# Fitting a nanobody to a transcriptional repressor

How can a binder cover greasy side chains while satisfying the charges and backbone groups beside them? That is the problem at this site on a transcriptional repressor from unclassified Candidatus Aminicenantes, where leucine and aromatic residues mix with lysine, arginine and glutamate across helices, strand and loops.

Target sequence, possibly a single domain: MPKEVILNLLSRTSKHMSAKEIHATLYRMHPRIGLTTISRTLDLLYRMGLIYKLDIVDGHTRYEFRSGEKKEHHHLICPEC

Starting nanobody (VHH): QVQLQESGGGLVQAGGSLRLSCTYSGQISSSMVVGWFRQAPGKERETVATIGISDGNPQYADAVKGRFTISRDNAKDTVYLEMNSLKPEDTAVYYCASVSLHDDHDAWTNWGQGTQVTVSS

In silico complex, binder last:
């Protein structure tokens, strides 16, 4: 469940997100998914090749889903959230 | 519980194209992801592309972005990898694999047997 929730979030945004940003974004709808679970799940998704790590710009590892050619059709994560 | 079979590999000249097929059967879930992987001699297996069966969202490794296209046909329970502008460095055994994101698996759980792709210069 955490894998699917986090992957769906990343697949719907062009933003490069840290674990802390993902936690904050999911908090309203998934308050029981803690930061530690998110961090472990992101590492798992990365090792499985489902997401990518980016260079640390602000001292935090950032993650993205690479949809191939373009990302602009996914500017919104969830209008009803 | 998901069975996967690759087909469509072969020998092709550089600059050419090839389409791989991965047919799956068994217990298909709405959270299933299918991926294409490749392994060249002496190298580790690497992700090529993945696609979610329900949402159709593709993702690609940098090395193949713009040249390969992953797609699905749910009526045929098949995932395709269209490989264009092939290079000798694309030479590898290509595997398809699946995982259900809803389950507590921490690895790709089902694998095909692989199909050889050889790109000659």
């Amino acid at each position: 469940m955490p894998k699917e929730v986090i992957l769906n979030l990343l697949s719907r945004t062009s933003k490069h997100m840290s674990a802390k940003e993902i936690h904050a974004t999911l908090y309203r709808m998934h308050p029981r998914i803690g930061l530690t679970t998110i961090s472990r799940t992101l590492d798992l998704l990365y090792r499985m090749g489902l997401i990518y790590k980016l260079d640390i710009v602000d001292g935090h590892t950032r993650y993205e889903f690479r949809s191939g050619e373009k990302k602009e059709h996914h500017h919104l994560i969830c209008p009803e959230c | 519980q998901v069975q996967l079979q690759e087909s469509g590999g072969g020998l092709v000249q550089a600059g050419g194209s090839l389409r791989l097929s991965c047919t799956y059967s068994g217990q298909i879930s709405s959270s299933m992801v299918v991926g294409w992987f490749r392994q060249a001699p002496g190298k580790e297996r690497e992700t090529v592309a993945t696609i979610g069966i329900s949402d159709g969202n593709p993702q690609y490794a940098d090395a193949v972005k713009g040249r390969f296209t992953i797609s699905r046909d749910n009526a045929k329970d098949t995932v395709y990898l269209e490989m264009n502008s092939l290079k000798p460095e694309d030479t590898a055994v290509y595997y398809c694999a699946s995982v259900s994101l809803h389950d507590d698996h921490d690895a790709w759980t089902n694998w095909g047997q692989g199909t050889q792709v050889t790109v000659s210069s």

All structures and outcomes here come from computational prediction rather than measurement, so real binding may differ. Numbering is sequential along each chain, not by an antibody scheme. Each round makes substitutions in the working design, the best nanobody so far.

## Round 1: p.Asp104Gly

Q: Does predicted binding get worse or better with p.Asp104Gly?

A: Far worse, most likely, and the substitution is dropped. Asp104 in CDR3 only grazes target Lys3, and the variant cannot be placed reliably. So slight a contact does not explain the loss; glycine may make the loop too flexible.

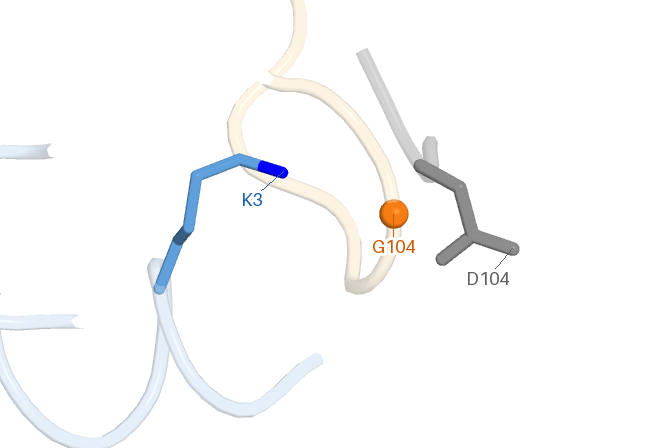
The p.Asp104Gly variant on the earlier pose, with the old side chain gray, the new residue orange and target Lys3 blue. Throughout, dashed lines are the polar contacts of just the one model drawn; only those that persist from model to model count as bonds in the text.

## Round 2: p.Thr50Phe

Q: Is the p.Thr50Phe variant expected to bind more tightly than the working design?

A: No, less tightly, so threonine stays. Thr50 in CDR2 rests against target Leu50. With phenylalanine no dependable binding arrangement emerges, perhaps because the ring is too bulky for that space.

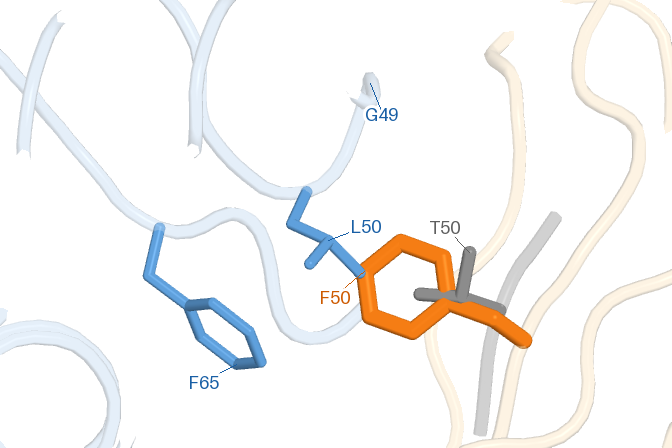
The p.Thr50Phe substitution with target Gly49, Leu50 and Phe65.

## Round 3: p.Ser31Ile/p.Asp55Leu/p.Pro58Ser/p.Leu101Pro

Q: How would you characterise the outcome of p.Ser31Ile/p.Asp55Leu/p.Pro58Ser/p.Leu101Pro?

A: Greatly impaired binding is predicted, and the set is discarded. Binder Ser31, Asp55 and Pro58 only brush the target, whereas Leu101 in CDR3 lies against target Lys3, Glu4 and Leu7. The variant's placement is uncertain. Proline could remove that packing and bend CDR3, but no substitution can be blamed individually.

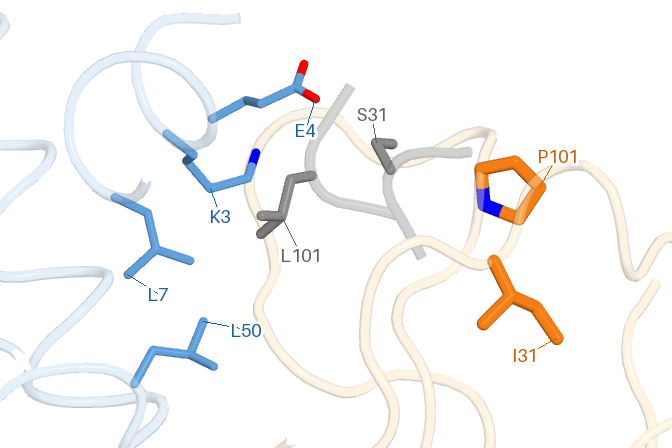
The p.Leu101Pro and p.Ser31Ile substitutions on the earlier pose, with target Lys3, Glu4, Leu7 and Leu50.

## Round 4: p.Asp103Phe

Q: In which direction does p.Asp103Phe push computed binding?

A: Sharply downward, so aspartate stays. Asp103 in CDR3 hydrogen-bonds to target Lys3 through its backbone, and the variant finds no convincing fit. Phenylalanine has the same backbone groups, which suggests that the side chain matters for loop shape or for attraction to the lysine.

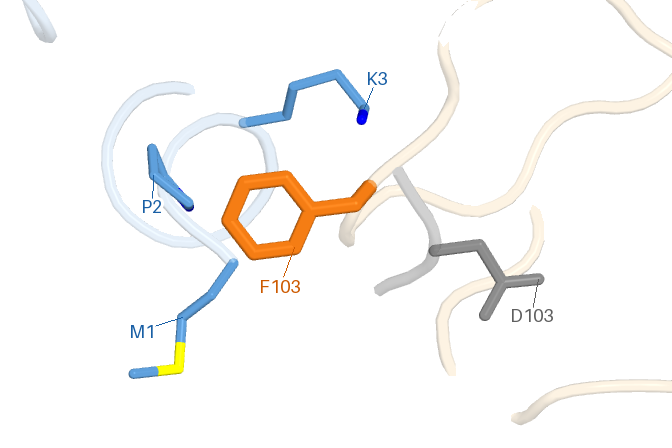
The p.Asp103Phe variant on the earlier pose, with target Met1, Pro2 and Lys3.

## Round 5: p.Asp55Ser

Q: Is the nanobody a worse binder after p.Asp55Ser?

A: No, it is predicted to bind about the same, and the working design is unchanged. Asp55 in CDR2 hardly reaches target Asn8, and serine makes no lasting contact. Apparently the charge contributes little in this arrangement.

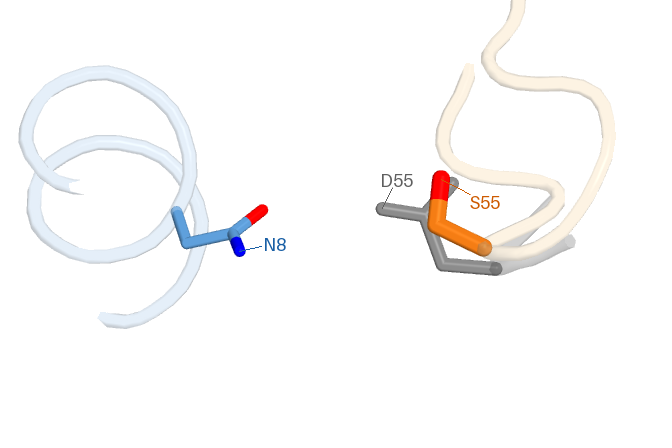
The p.Asp55Ser substitution with target Asn8.

## Round 6: p.Val33Lys/p.Pro58Glu/p.Gln59Phe/p.Leu101Tyr

Q: Is the p.Val33Lys/p.Pro58Glu/p.Gln59Phe/p.Leu101Tyr variant worse at binding than the working design?

A: Yes, far worse in the prediction, and it is rejected. Gln59 in CDR2 hydrogen-bonds to target Tyr52 and the backbone of target Gly49, which a phenylalanine side chain cannot do. The set also puts a charge near hydrophobic target Leu50 and enlarges binder residue 101. With several substitutions and no trustworthy complex, the cause remains open.

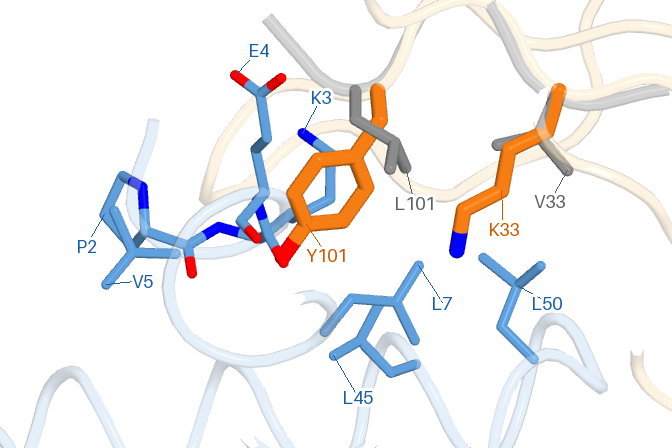
The p.Leu101Tyr and p.Val33Lys substitutions on the earlier pose, with target residues including Lys3, Glu4, Leu7 and Leu50.

## Round 7: p.Gly52Phe/p.Asp55Ser/p.Asn57Ile/p.His102Arg

Q: Does predicted binding get worse or better with p.Gly52Phe/p.Asp55Ser/p.Asn57Ile/p.His102Arg?

A: Better, most likely, and this becomes the working design. In CDR2, where Gly52 has no stable contact, Phe52 nestles against target Leu7, Phe65, Leu76 and Ile77. Ile57 keeps asparagine's contact with target Phe65 and adds target Leu76, whose backbone hydrogen-bonds to binder Ser55. In CDR3, His102 only skims the target, but Arg102 forms a salt bridge with target Glu4 and hydrogen-bonds to the backbones of target Cys78 and Cys81.

Neighbours also change partners. Binder Gln59 trades its hydrogen bonds for ones to the backbones of target Leu50 and Arg66. Binder Pro58 gains a backbone bond with target Gly68, while binder Tyr60 loses its bond with target Arg66. Hydrophobic burial and charge pairing plausibly help, but their shares cannot be separated.

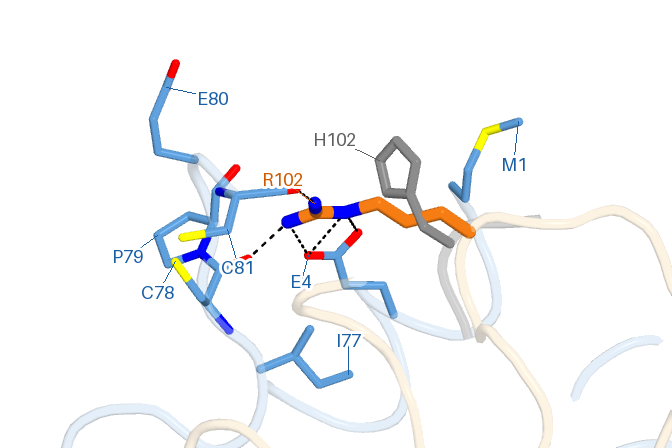
The p.His102Arg substitution, with the old binder laid onto the new pose, beside target residues including Met1, Glu4, Cys78 and Cys81.

## Round 8: p.Ser31Asn

Q: Is the p.Ser31Asn variant expected to bind more tightly than the working design?

A: No, less tightly, so serine stays. Ser31 in CDR1 lightly touches target Ile77. Asparagine grazes target Glu4 instead, and binder Arg102 loses its packing with target Met1. The larger amide may disturb its neighbours.

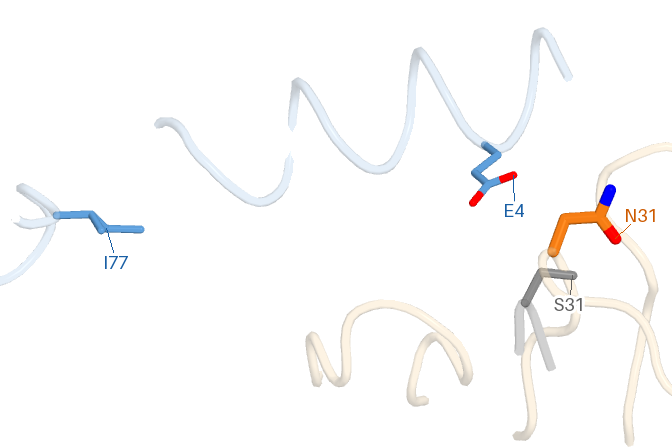
The p.Ser31Asn substitution with target Glu4 and Ile77.

## Round 9: p.Gln59Asp

Q: How would you characterise the outcome of p.Gln59Asp?

A: Impaired binding is predicted, and glutamine is retained. Gln59 bonds to the backbones of target Leu50 and Arg66 and leans on target Phe65. Aspartate bonds to target Tyr52 instead, and binder Pro58 loses its bond with target Gly68. The shorter, charged side chain lacks an amide donor and probably cannot serve the same backbone groups.

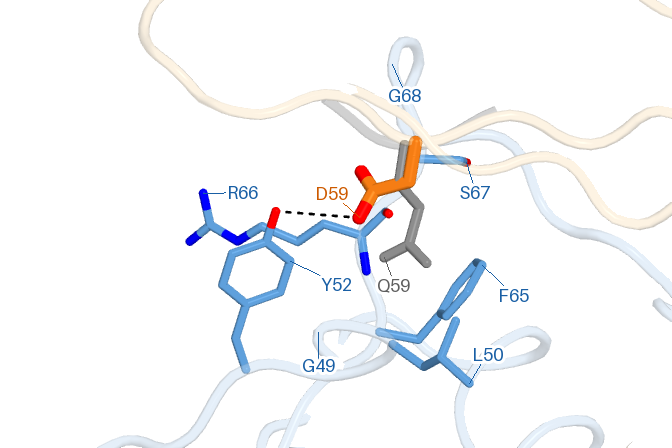
The p.Gln59Asp substitution with target residues including Leu50, Tyr52, Phe65 and Arg66.

## Round 10: p.Pro58Leu

Q: In which direction does p.Pro58Leu push modelled binding?

A: Downward, so proline stays. Leucine keeps this CDR2 position's backbone bond with target Gly68 and adds packing there, while binder Leu101 shifts from target Lys3 to Glu4. These contacts do not clearly explain the decline; proline's rigidity may be what counts.

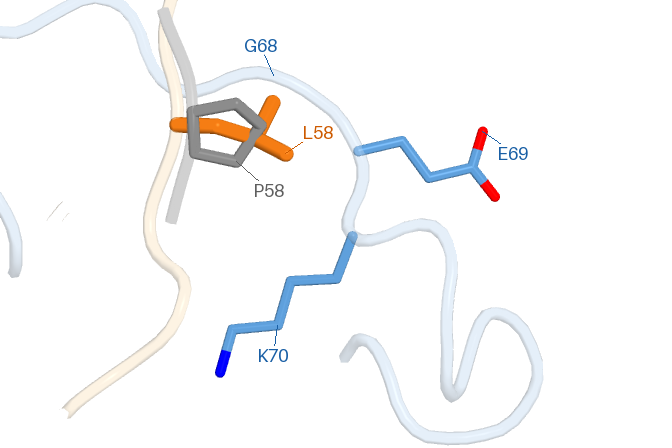
The p.Pro58Leu substitution with target Gly68, Glu69 and Lys70.

## Round 11: p.His105Ser

Q: Is the nanobody a worse binder after p.His105Ser?

A: No, it is expected to bind better, and the substitution is carried forward. Either residue at this CDR3 position hydrogen-bonds to target Lys3 through its own backbone. The unchanged contact offers no explanation, though a smaller side chain might let the loop settle more easily.

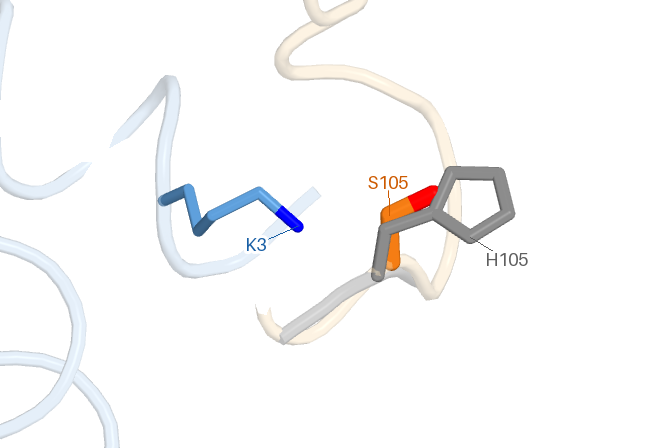
The p.His105Ser substitution with target Lys3.

## Round 12: p.Ser31Gly

Q: Is the p.Ser31Gly variant worse at binding than the working design?

A: Yes, far worse as computed, and it is dropped. A glancing contact again moves from target Ile77 to Glu4. Binder Asp62 gains a salt bridge with target Arg66, but binder Pro58 loses its hold on target Gly68 and Glu69. Since both asparagine and glycine do worse, serine may help position CDR1, with effects across the interface.

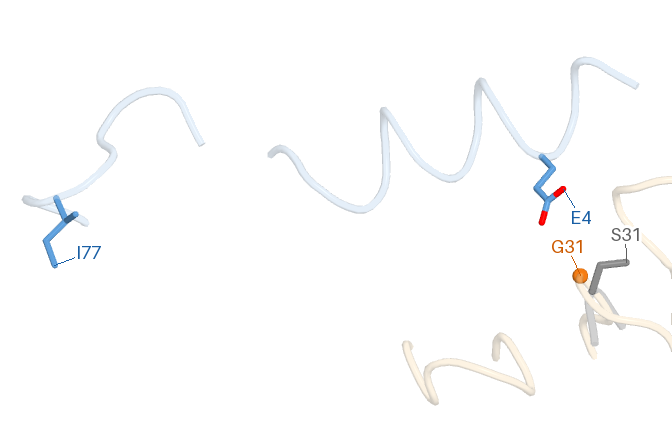
The p.Ser31Gly substitution with target Glu4 and Ile77.

## Round 13: p.Phe52Trp

Q: Does predicted binding get worse or better with p.Phe52Trp?

A: Much worse, most likely, so phenylalanine stays. Phe52 sits among target Leu7, Phe65 and Leu76, whereas tryptophan meets target Leu7 and Asn8. Binder Pro58 also loses its contacts with target Gly68 and Glu69. The larger ring seems not to fit the hydrophobic cluster.

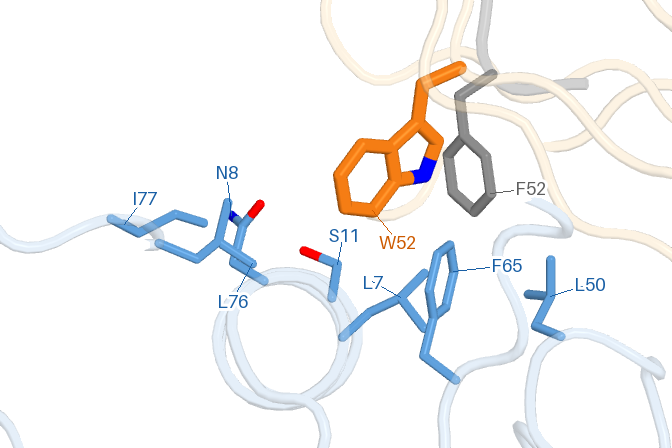
The p.Phe52Trp substitution with target residues including Leu7, Asn8, Phe65 and Leu76.

## Round 14: p.Val33Phe/p.Phe52Val/p.Ile57Leu/p.Leu101Ser

Q: Is the p.Val33Phe/p.Phe52Val/p.Ile57Leu/p.Leu101Ser variant expected to bind more tightly than the working design?

A: No, far less tightly, and none of the set is kept. Binder Phe52, Ile57 and Leu101 together cover target Leu7, Phe65, Leu76 and Ile77, while binder Val33 brushes target Leu50. The variant has no reliable placement. Shrinking binder residues 52 and 101 probably sacrifices hydrophobic packing, although neither change is tested alone.

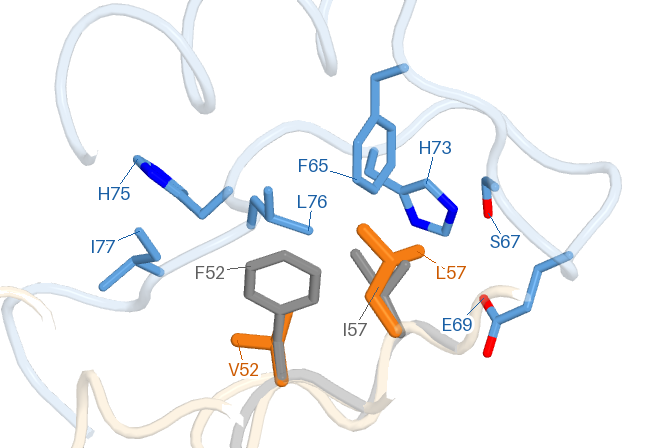
The p.Ile57Leu and p.Phe52Val substitutions on the earlier pose, with target residues including Phe65, His73, Leu76 and Ile77.

## Round 15: p.Ala107Gly

Q: How would you characterise the outcome of p.Ala107Gly?

A: Improved binding is predicted, and glycine joins the working design. Before and after, this CDR3 residue makes only faint contact with target Leu44 and Met48, leaving the gain unexplained. Removing the methyl group may relieve strain in the loop.

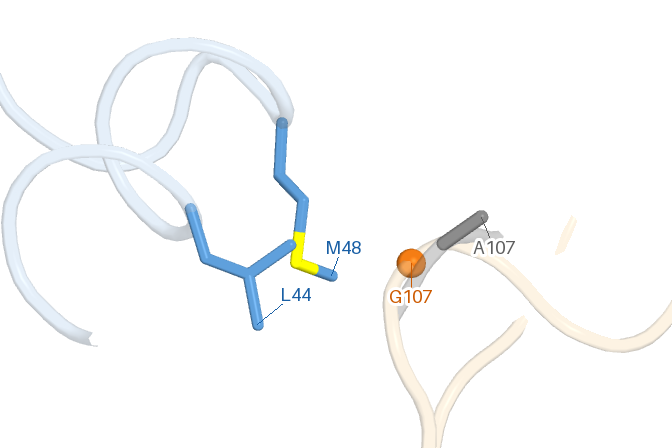
The p.Ala107Gly substitution with target Leu44 and Met48.

## Round 16: p.Asp104Ser

Q: In which direction does p.Asp104Ser push computed binding?

A: Nowhere much; it stays put, and aspartate is retained. Asp104 grazes target Lys3, and serine grazes target Met1 and Lys3. The charge appears dispensable, which fits flexibility as glycine's problem in round 1, although the surrounding design differs.

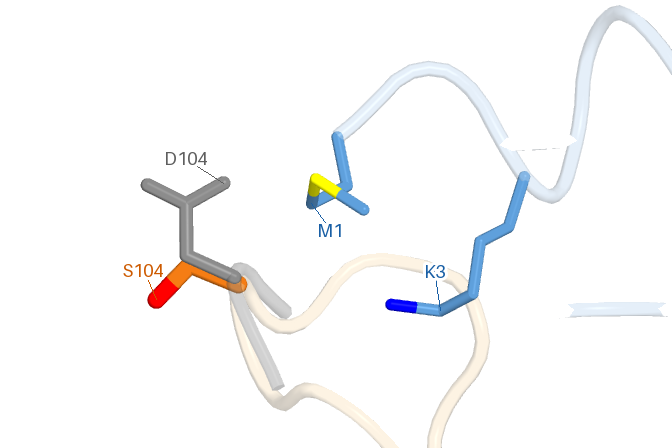
The p.Asp104Ser substitution with target Met1 and Lys3.

## The resulting design

The best design overall comes from round 15. It carries p.Gly52Phe/p.Asp55Ser/p.Asn57Ile/p.His102Arg/p.His105Ser/p.Ala107Gly and is predicted to bind far better than the starting nanobody, with a confidently modelled interface.

Final sequence: QVQLQESGGGLVQAGGSLRLSCTYSGQISSSMVVGWFRQAPGKERETVATIFISSGIPQYADAVKGRFTISRDNAKDTVYLEMNSLKPEDTAVYYCASVSLRDDSDGWTNWGQGTQVTVSS

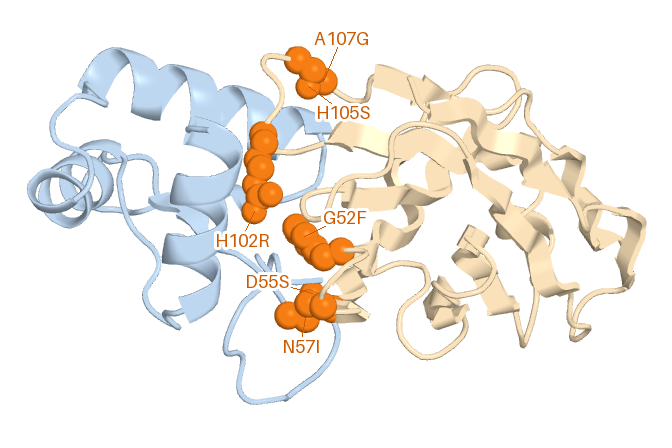
The whole final complex, with the target pale blue, the binder pale orange and side chains that differ from the start as orange spheres.

## What this target wants from a binder

The predictions favor well-sized hydrophobic side chains over target Leu7, Phe65, Leu76 and Ile77, supplied by binder Phe52, Ile57 and Leu101. Binder Thr50, Val99 and Trp108 cover target Met48 and Leu50, though Val99 and Trp108 are never varied.

Around this packing, the favored design uses polar groups. Binder Gln59, Ser54, Ser55 and the Pro58 backbone hydrogen-bond to the target's backbone. Binder Arg102 pairs with target Glu4, and the backbones of binder Asp103 and Ser105 hold target Lys3. The gain from binder positions 52, 55, 57 and 102 is shown only as a group. Probably for loop shape, the predictions also prefer binder Ser31, Pro58, Ser105 and Gly107.

In the binder, they disfavor phenylalanine at 50 or 103, tryptophan at 52, leucine at 58, aspartate at 59, asparagine at 31 and glycine at 31 or 104. Even a residue that scarcely meets the target can have a large effect on predicted binding.